The target is the sterile alpha motif domain-containing DNA processing protein A from Streptococcus.

Target sequence: MDNFDIYKLKTAGLTNQQVINVLEYAEIREKELSVKDMAVVSECRNPALFIEKYLQLDDDLLRQEFEKFPSFSILEDVYPWDLSEIYNPPVLLFIKVIWIC

Starting nanobody, numbered sequentially along the chain: QVQLVESGGGLVQAGGSLRLACIASGRDIRLKISAWFRQAPGKEREFVAAILWLSGRAYYGESVKGRFTISRDNAKNTVYLQMNRLKPEDTAVYFCAASEKYLKYYDDESEYAFWGQGTQVTVSS

The two are predicted to dock like this:
């Protein structure tokens, strides 16, 4: 899963923890997941609503928003270690300045 | 470099409980998974339990499922094994193991890069 995939999952309504469930599963299985697989693995409370929102997203429009700023995921080594330890850590960070402190 | 130190082993009567701890230390610790393995005298090392650090998702060996609980405290870099309803066949040296990578085969001891020295658990009749 790349950072755009994570952004799309968040936009479709998954919480940070629900995205983490999907990310870990994808890393362990080393495969791409269908939207149905992601709904199950995420453990989201309303899978049908998530699938509907996910399928309604326009990837071209969403990518234009996504590409406005560089990003890091919680799985990347550049992700701040201290931030990953908080309760419910953000899965994706966008950089609007040269550095984040 | 990650160092793992187990504690909490000892002698307990059958039906009793123990709680093991495994403290990770080192520079830039970025563990993805930790596990407990055990080895009884004359037997091969056996998978006991594993936990993912980020989500807290846990996996258990069949012989301990329902009796043992693995947990972690991210702030303390510590993994715990709560062992309830202990049996004489749980007698073993318990080893903490860890990896900085996600593992497809979390129950395969050869997948883990870091190991503790082990702690003895003895369950008497």
């Amino acid at each position: 899963m790349d950072n755009f995939d994570i952004y799309k999952l968040k936009t479709a309504g998954l919480t940070n923890q629900q995205v983490i469930n999907v990310l870990e599963y994808a890393e362990i299985r080393e495969k791409e997941l269908s939207v149905k697989d992601m709904a199950v693995v995420s453990e989201c409370r309303n899978p049908a609503l998530f699938i509907e929102k996910y399928l309604q997203l326009d990837d071209d429009l969403l990518r234009q928003e996504f590409e406005k700023f560089p990003s890091f995921s919680i799985l990347e080594d550049v992700y701040p270690w201290d931030l990953s330890e908080i309760y419910n850590p953000p899965v994706l960070l966008f950089i609007k300045v040269i550095w984040i402190c | 470099q990650v160092q793992l130190v187990e504690s909490g082993g000892g002698l307990v009567q059958a039906g009793g409980s123990l709680r093991l701890a495994c403290i990770a230390s080192g520079r830039d610790i970025r563990l993805k998974i930790s596990a407990w393995f055990r080895q009884a005298p004359g037997k091969e090392r056996e998978f006991v339990a594993a936990i993912l650090w980020l989500s807290g998702r846990a996996y258990y060996g069949e012989s301990v499922k329902g009796r043992f609980t693995i947990s972690r405290d991210n702030a303390k870099n510590t993994v715990y094994l709560q062992m309830n309803r202990l049996k004489p066949e749980d007698t073993a040296v318990y080893f903490c193991a860890a990896s900085e990578k996600y593992l497809k085969y979390y129950d395969d001891e050869s997948e883990y890069a870091f190991w503790g020295q082990g702690t003895q658990v003895t369950v008497s009749s």

Every structure and change in binding described here is computed, not measured.

## Candidate 1: Leu52Tyr, Leu54Asn

In the binder's CDR2, Leu52 rests against target Glu24, and Leu54 against target Ile20 and Ile74. Predicted binding by this variant falls far behind the starting design, our first baseline. No reliable pose emerges. Tyrosine may crowd the site, or polar asparagine may suit the isoleucines poorly.

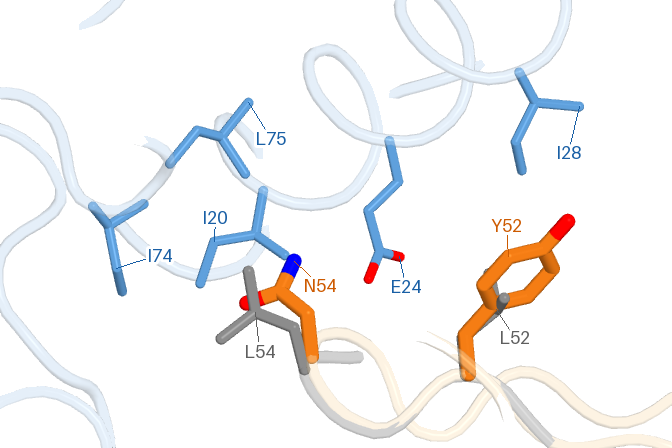
Leu52Tyr and Leu54Asn laid onto the baseline pose near target Ile20, Glu24 and Ile74, with old side chains gray, new ones orange and target residues blue. In every panel, a dashed line is a polar contact in that particular model; the description keeps to bonds found in a majority of the models.

## Candidate 2: Gly56Leu, Lys104Arg

Gly56 in CDR2 has no steady contact, and Lys104 in CDR3 grazes target Ile28. These substitutions yield a binder predicted to grip more firmly than the baseline, so both carry forward.

Arg104 forms a salt bridge with target Glu30, while Leu56 only brushes target Glu24. Binder Lys32 and Arg57 also gain hydrogen bonds to the target backbone, at Leu75 and Val41 respectively. Arginine's longer reach plausibly helps, though neither substitution is tested alone.

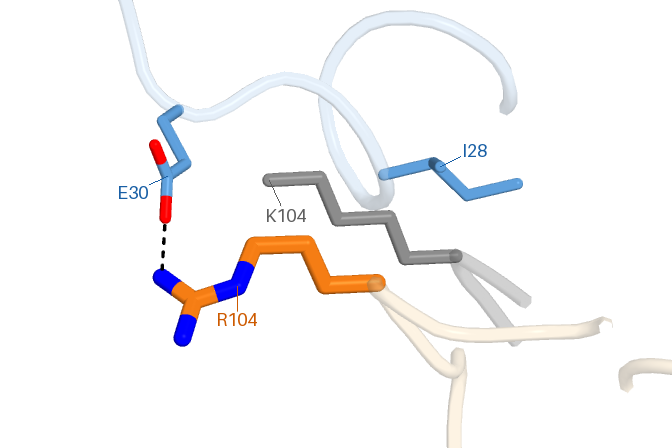
Lys104Arg with target Ile28 and Glu30.

## Candidate 3: Arg30His, Arg104Ala

Arg30 in CDR1 hydrogen-bonds to the backbone of target Asp77 and Tyr79 and lies against Asp77 and Trp81. Arg104 pairs with target Glu30. If you make these substitutions, predicted binding goes down.

His30 keeps only the Trp81 contact, and Ala104 just skims target Ile28. Losing long, positive side chains probably hurts on this acidic surface.

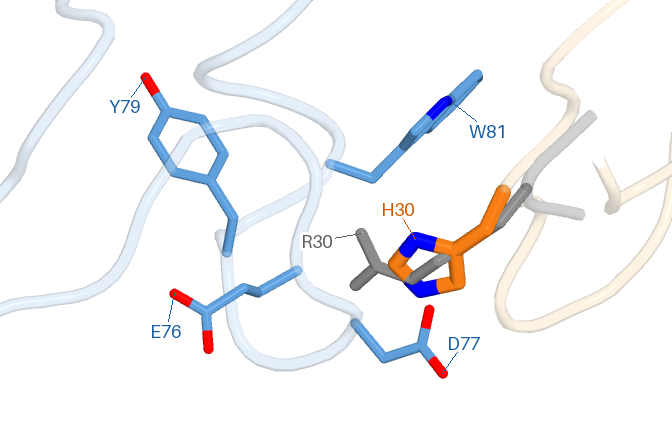
Arg30His with target Asp77, Tyr79 and Trp81.

## Candidate 4: Ile29Phe, Leu54Thr, Ser55Val

Ile29 grazes target Trp81, and Leu54 contacts target Glu24 and Ile74. Ser55 hydrogen-bonds to Glu24 through both backbone and side chain. Probably, these substitutions leave the binder holding on far less tightly than the baseline.

The model cannot place it with confidence. Valine lacks serine's hydroxyl and threonine offers less nonpolar surface than leucine, but Phe29 could also contribute.

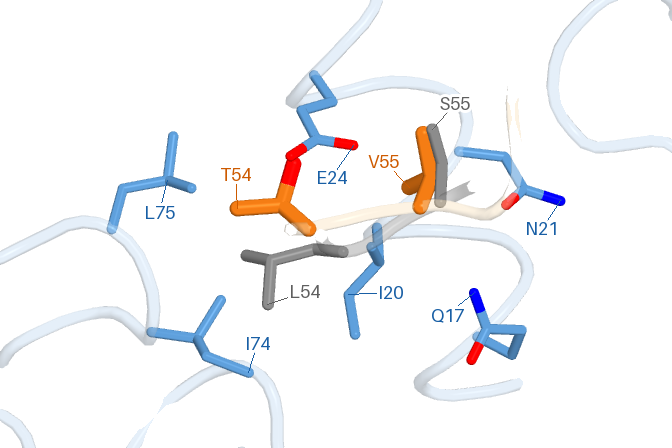
Leu54Thr and Ser55Val laid onto the baseline pose near target Ile20, Glu24 and Ile74.

## Candidate 5: Arg30Phe, Lys32Trp, Ser55His

The outgoing residues all make hydrogen bonds: Arg30 to the backbone of target Asp77 and Tyr79, Lys32 to that of target Leu75, and Ser55 to target Glu24. When it comes to this trio, predicted binding gets much worse, with no dependable pose. Rigid rings likely cannot reproduce those bonds, and CDR1 loses positive charge too.

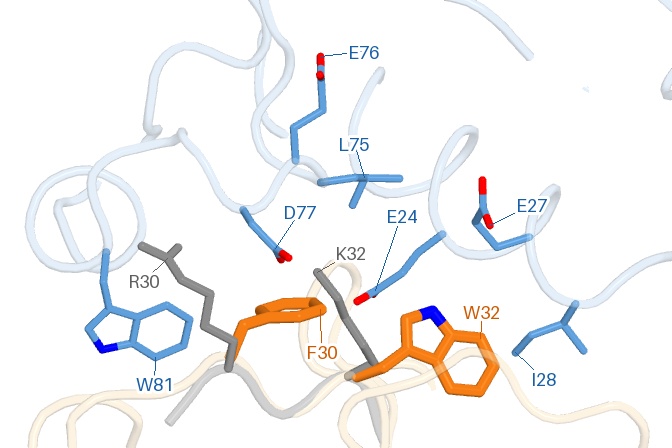
Arg30Phe and Lys32Trp laid onto the baseline pose near target Leu75, Asp77 and Trp81.

## Candidate 6: Leu54Phe, Ser110Lys

Leu54 lies against target Glu24 and Ile74, with a backbone hydrogen bond to Glu24. Ser110 in CDR3 has no steady contact. Set against the baseline, this variant's predicted binding is superior, and it becomes the new baseline.

Phe54 keeps those contacts and extends to target Leu75, Trp81 and Ser84. Binder Trp53 gains a backbone hydrogen bond to Glu24, Tyr59 meets target Ile28, and Lys32 swaps its Leu75 hydrogen bond for packing. Lys110 stays clear of the target, so the likelier explanation is that the ring covers this largely hydrophobic patch better.

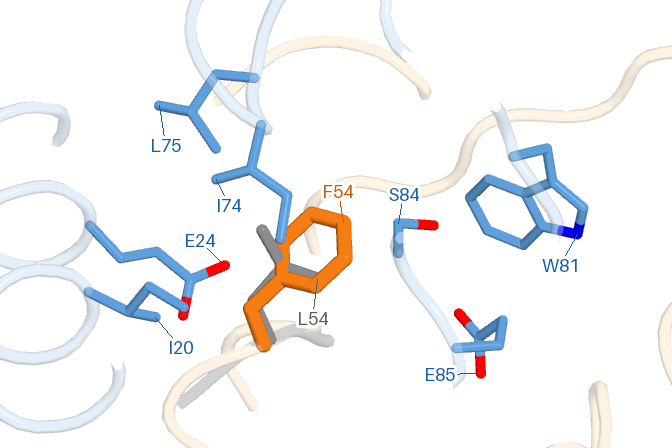
Leu54Phe with target Ile74, Leu75, Trp81 and Ser84.

## Candidate 7: Ile29Leu, Glu109Pro

Ile29 only brushes target Trp81, and Glu109 in CDR3 has no lasting contact. Predicted binding by this variant resembles that of the baseline, which stays in place.

Leu29 still brushes Trp81, and Pro109 finds no partner. Binder Arg104 trades its salt bridge for contact with target Ile28 and a hydrogen bond to the backbone of target Arg29, suggesting that the bridge is replaceable.

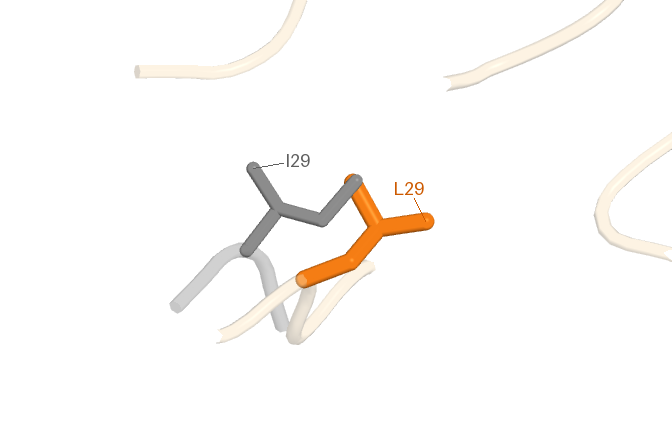
Ile29Leu, with no target residue close enough to draw.

## Candidate 8: Arg57Leu, Tyr102Val

Arg57 lies against target Tyr25 and hydrogen-bonds to the backbone of target Val41. Tyr102 in CDR3 hydrogen-bonds to target Glu24 and nestles among Glu24, Glu27, Ile28 and Leu75. The pair yields a binder predicted to grip far less firmly, with no trustworthy pose. Neither new side chain can donate a hydrogen bond, and valine probably leaves much of the ring's space empty.

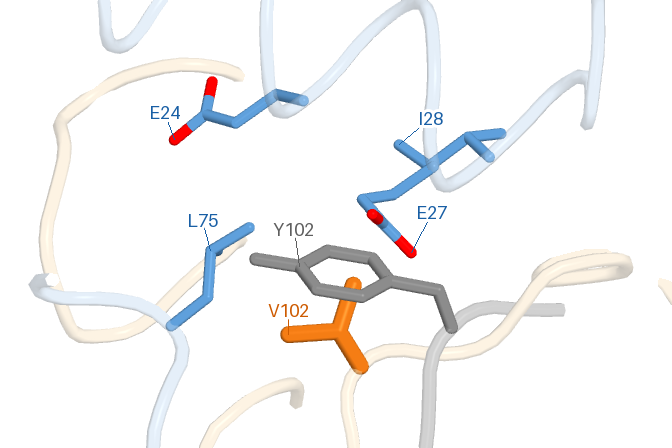
Tyr102Val with target Glu24, Glu27, Ile28 and Leu75.

## Candidate 9: Arg30Asn, Ser55Phe

Arg30 holds the target's Asp77 and Tyr79 backbone, while Ser55 sits against target Asn21 and bonds to Glu24. If you make these substitutions, predicted binding drops steeply, and the placement becomes uncertain. Asparagine may be too short to replace arginine, and phenylalanine puts bulk where a small hydroxyl sat.

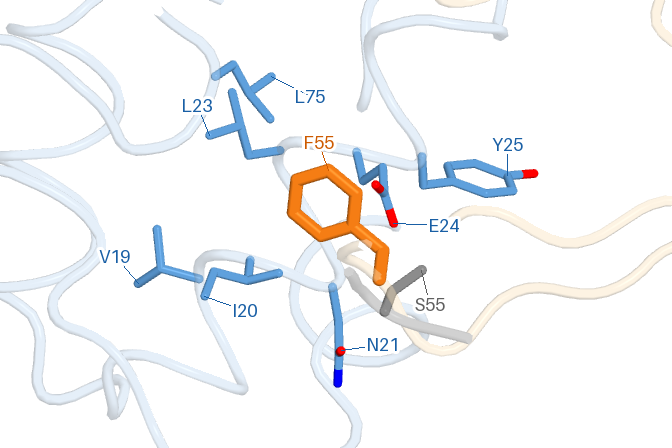
Ser55Phe laid onto the baseline pose near target Asn21 and Glu24.

## Candidate 10: Lys32Ile, Ser55Met

Lys32 leans on target Leu75, and Ser55 bonds to target Glu24. These substitutions probably leave the binder attached much less tightly, and no convincing complex forms in the model. Even flexible methionine cannot supply serine's hydroxyl, although losing the charge of Lys32 may also matter.

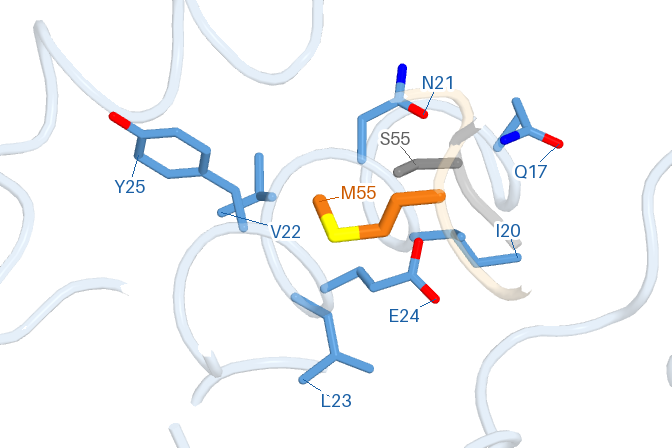
Ser55Met laid onto the baseline pose near target Ile20, Asn21 and Glu24.

## Candidate 11: Leu52Arg, Tyr102Phe

Leu52 and Tyr102 both contact target Glu24 and Ile28, and the tyrosine also hydrogen-bonds to Glu24. With these substitutions, predicted binding gets far worse, and the pose is unresolved. Phenylalanine removes only the hydroxyl, which may point to that bond's importance, but arginine could equally be too long or polar for position 52.

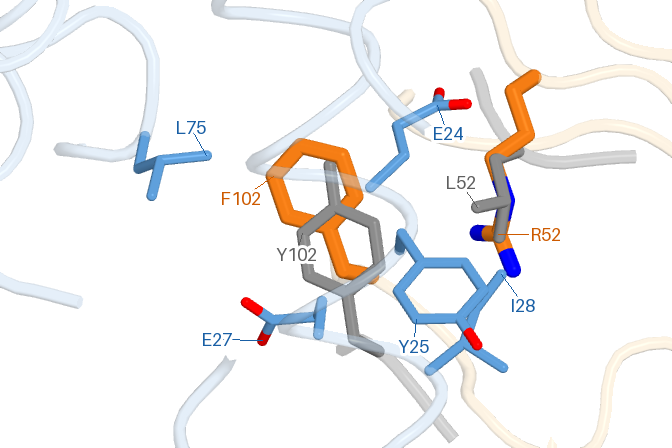
Leu52Arg and Tyr102Phe with target Glu24, Glu27 and Ile28.

## Candidate 12: Ile29Leu, Tyr102Met

Ile29 skims target Trp81, while Tyr102 sits among target Glu24, Glu27, Ile28 and Leu75. Against the baseline, this variant's predicted binding is greatly inferior, without a credible pose. Since Ile29Leu is tolerated in candidate 7, the likely cause is Tyr102Met, which removes both ring and hydroxyl.

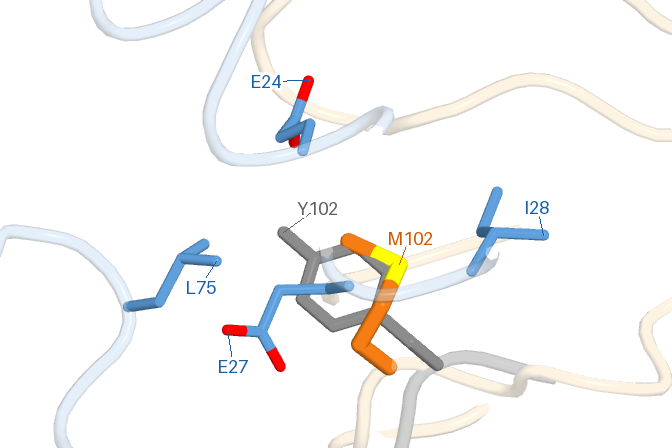
Tyr102Met with target Glu24, Glu27, Ile28 and Leu75.

## Candidate 13: Arg30Gly, Tyr59Val, Leu103Pro

Arg30 bonds to the target's Asp77 and Tyr79 backbone. Tyr59 rests on target Ile28, which Leu103 touches lightly. Predicted binding trails the baseline by a wide margin, and no reliable pose emerges. Glycine and valine strip away contact surface and proline may distort CDR3, so the cause cannot be singled out.

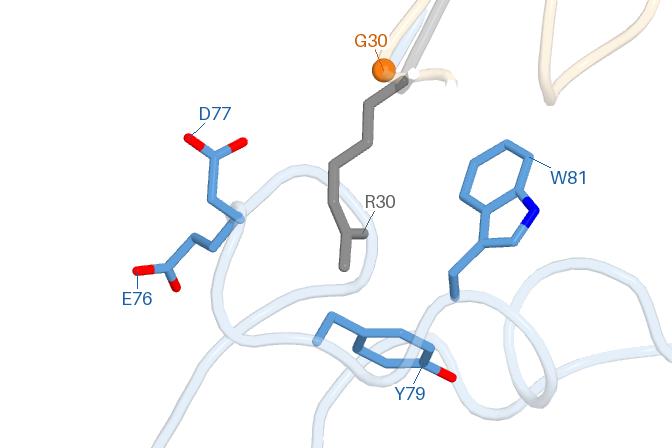
Arg30Gly laid onto the baseline pose near target Asp77, Tyr79 and Trp81.

## Candidate 14: Ile29Thr, Phe54Leu

Ile29 grazes target Trp81, and Phe54 spans target Glu24, Ile74, Leu75, Trp81 and Ser84. These substitutions yield a binder expected to grip less firmly than the baseline.

Thr29 still grazes Trp81, but Leu54 retains only Ile74, and binder Trp53 loses its bond to Glu24. Binder Arg57 gains a salt bridge to target Glu43, while Arg104 approaches the like-charged target Arg29. Together with candidate 6, this suggests that the ring at position 54 matters.

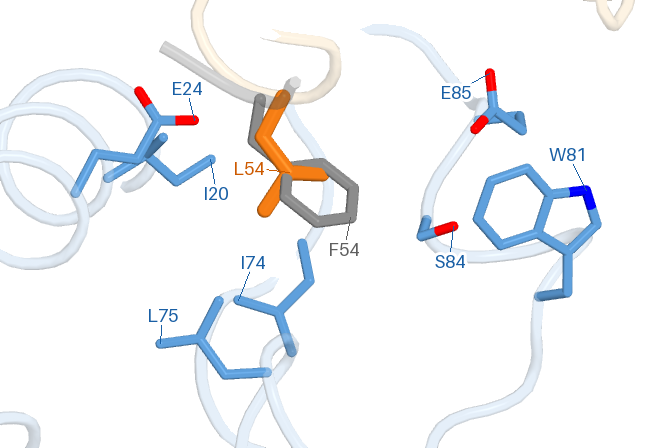
Phe54Leu with target Ile74, Leu75, Trp81 and Ser84.

## Candidate 15: Leu52Phe, Arg57Thr

Leu52 contacts target Glu24 and Ile28, and Arg57 reaches target Tyr25 and the Val41 backbone. If you make this pair, predicted binding falls sharply, leaving the pose in doubt. The ring may not fit at position 52, and threonine is probably too short to reach Val41.

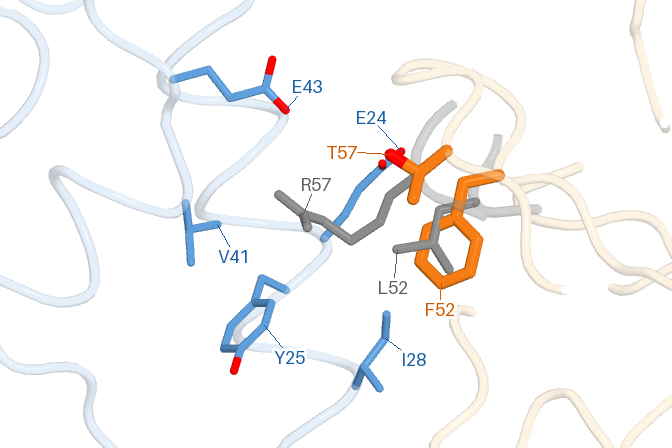
Leu52Phe and Arg57Thr laid out with target Glu24, Tyr25, Ile28 and Val41.

## Candidate 16: Ile29Leu, Lys32Arg, Glu100Gln

Ile29 brushes target Trp81, Lys32 leans on target Leu75, and Glu100 in CDR3 has no steady contact. These substitutions probably leave the binder holding on more tightly than the baseline, and all are kept.

Leu29 now settles against Trp81, and Arg32 hydrogen-bonds to the Leu75 backbone. Phe54 adds contact with target Ile20 and a backbone hydrogen bond to target Gln17, although binder Asp28 comes near the like-charged target Asp82. Gln100 makes no contact, but removing a negative charge may help against an acidic target. Ile29Leu brings no gain in candidate 7, so it probably does not explain this one alone.

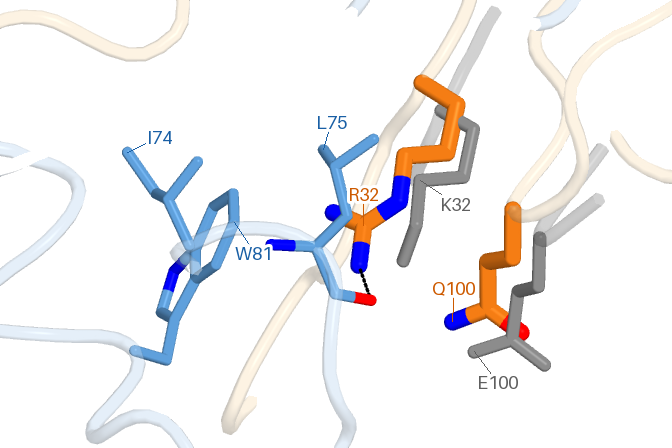
Lys32Arg and Glu100Gln with target Ile74, Leu75 and Trp81.

## What this target wants

Candidate 16 is the best design overall, with a confidently modelled interface and far better predicted binding than the start. It carries Ile29Leu, Lys32Arg, Leu54Phe, Gly56Leu, Glu100Gln, Lys104Arg and Ser110Lys.

Final sequence: QVQLVESGGGLVQAGGSLRLACIASGRDLRLRISAWFRQAPGKEREFVAAILWFSLRAYYGESVKGRFTISRDNAKNTVYLQMNRLKPEDTAVYFCAASQKYLRYYDDEKEYAFWGQGTQVTVSS

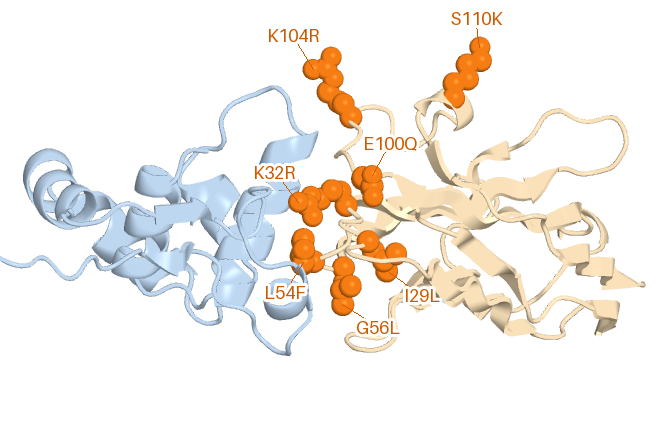
The final complex, with the target pale blue, the binder pale orange and side chains that differ from the start as orange spheres.

The predictions favor a binder built around the target's helical Glu24, with a small hydroxyl at binder position 55, tyrosine at 102 and the backbone of 53 and 54 supplying hydrogen bonds. They prefer phenylalanine at 54 for the patch formed by target Ile20, Ile74, Leu75 and Trp81, and leucine at 52 beside target Ile28. Around this core, they favor arginines: at binder positions 30, 32 and 57 to reach the target backbone, and at 104 near target Glu30.

They argue against bulkier or nonpolar replacements for Ser55, larger residues at 52, smaller ones at 54, and giving up Tyr102, Arg30 or Arg57. Every candidate combines substitutions, so these preferences are inferred from patterns rather than shown one position at a time.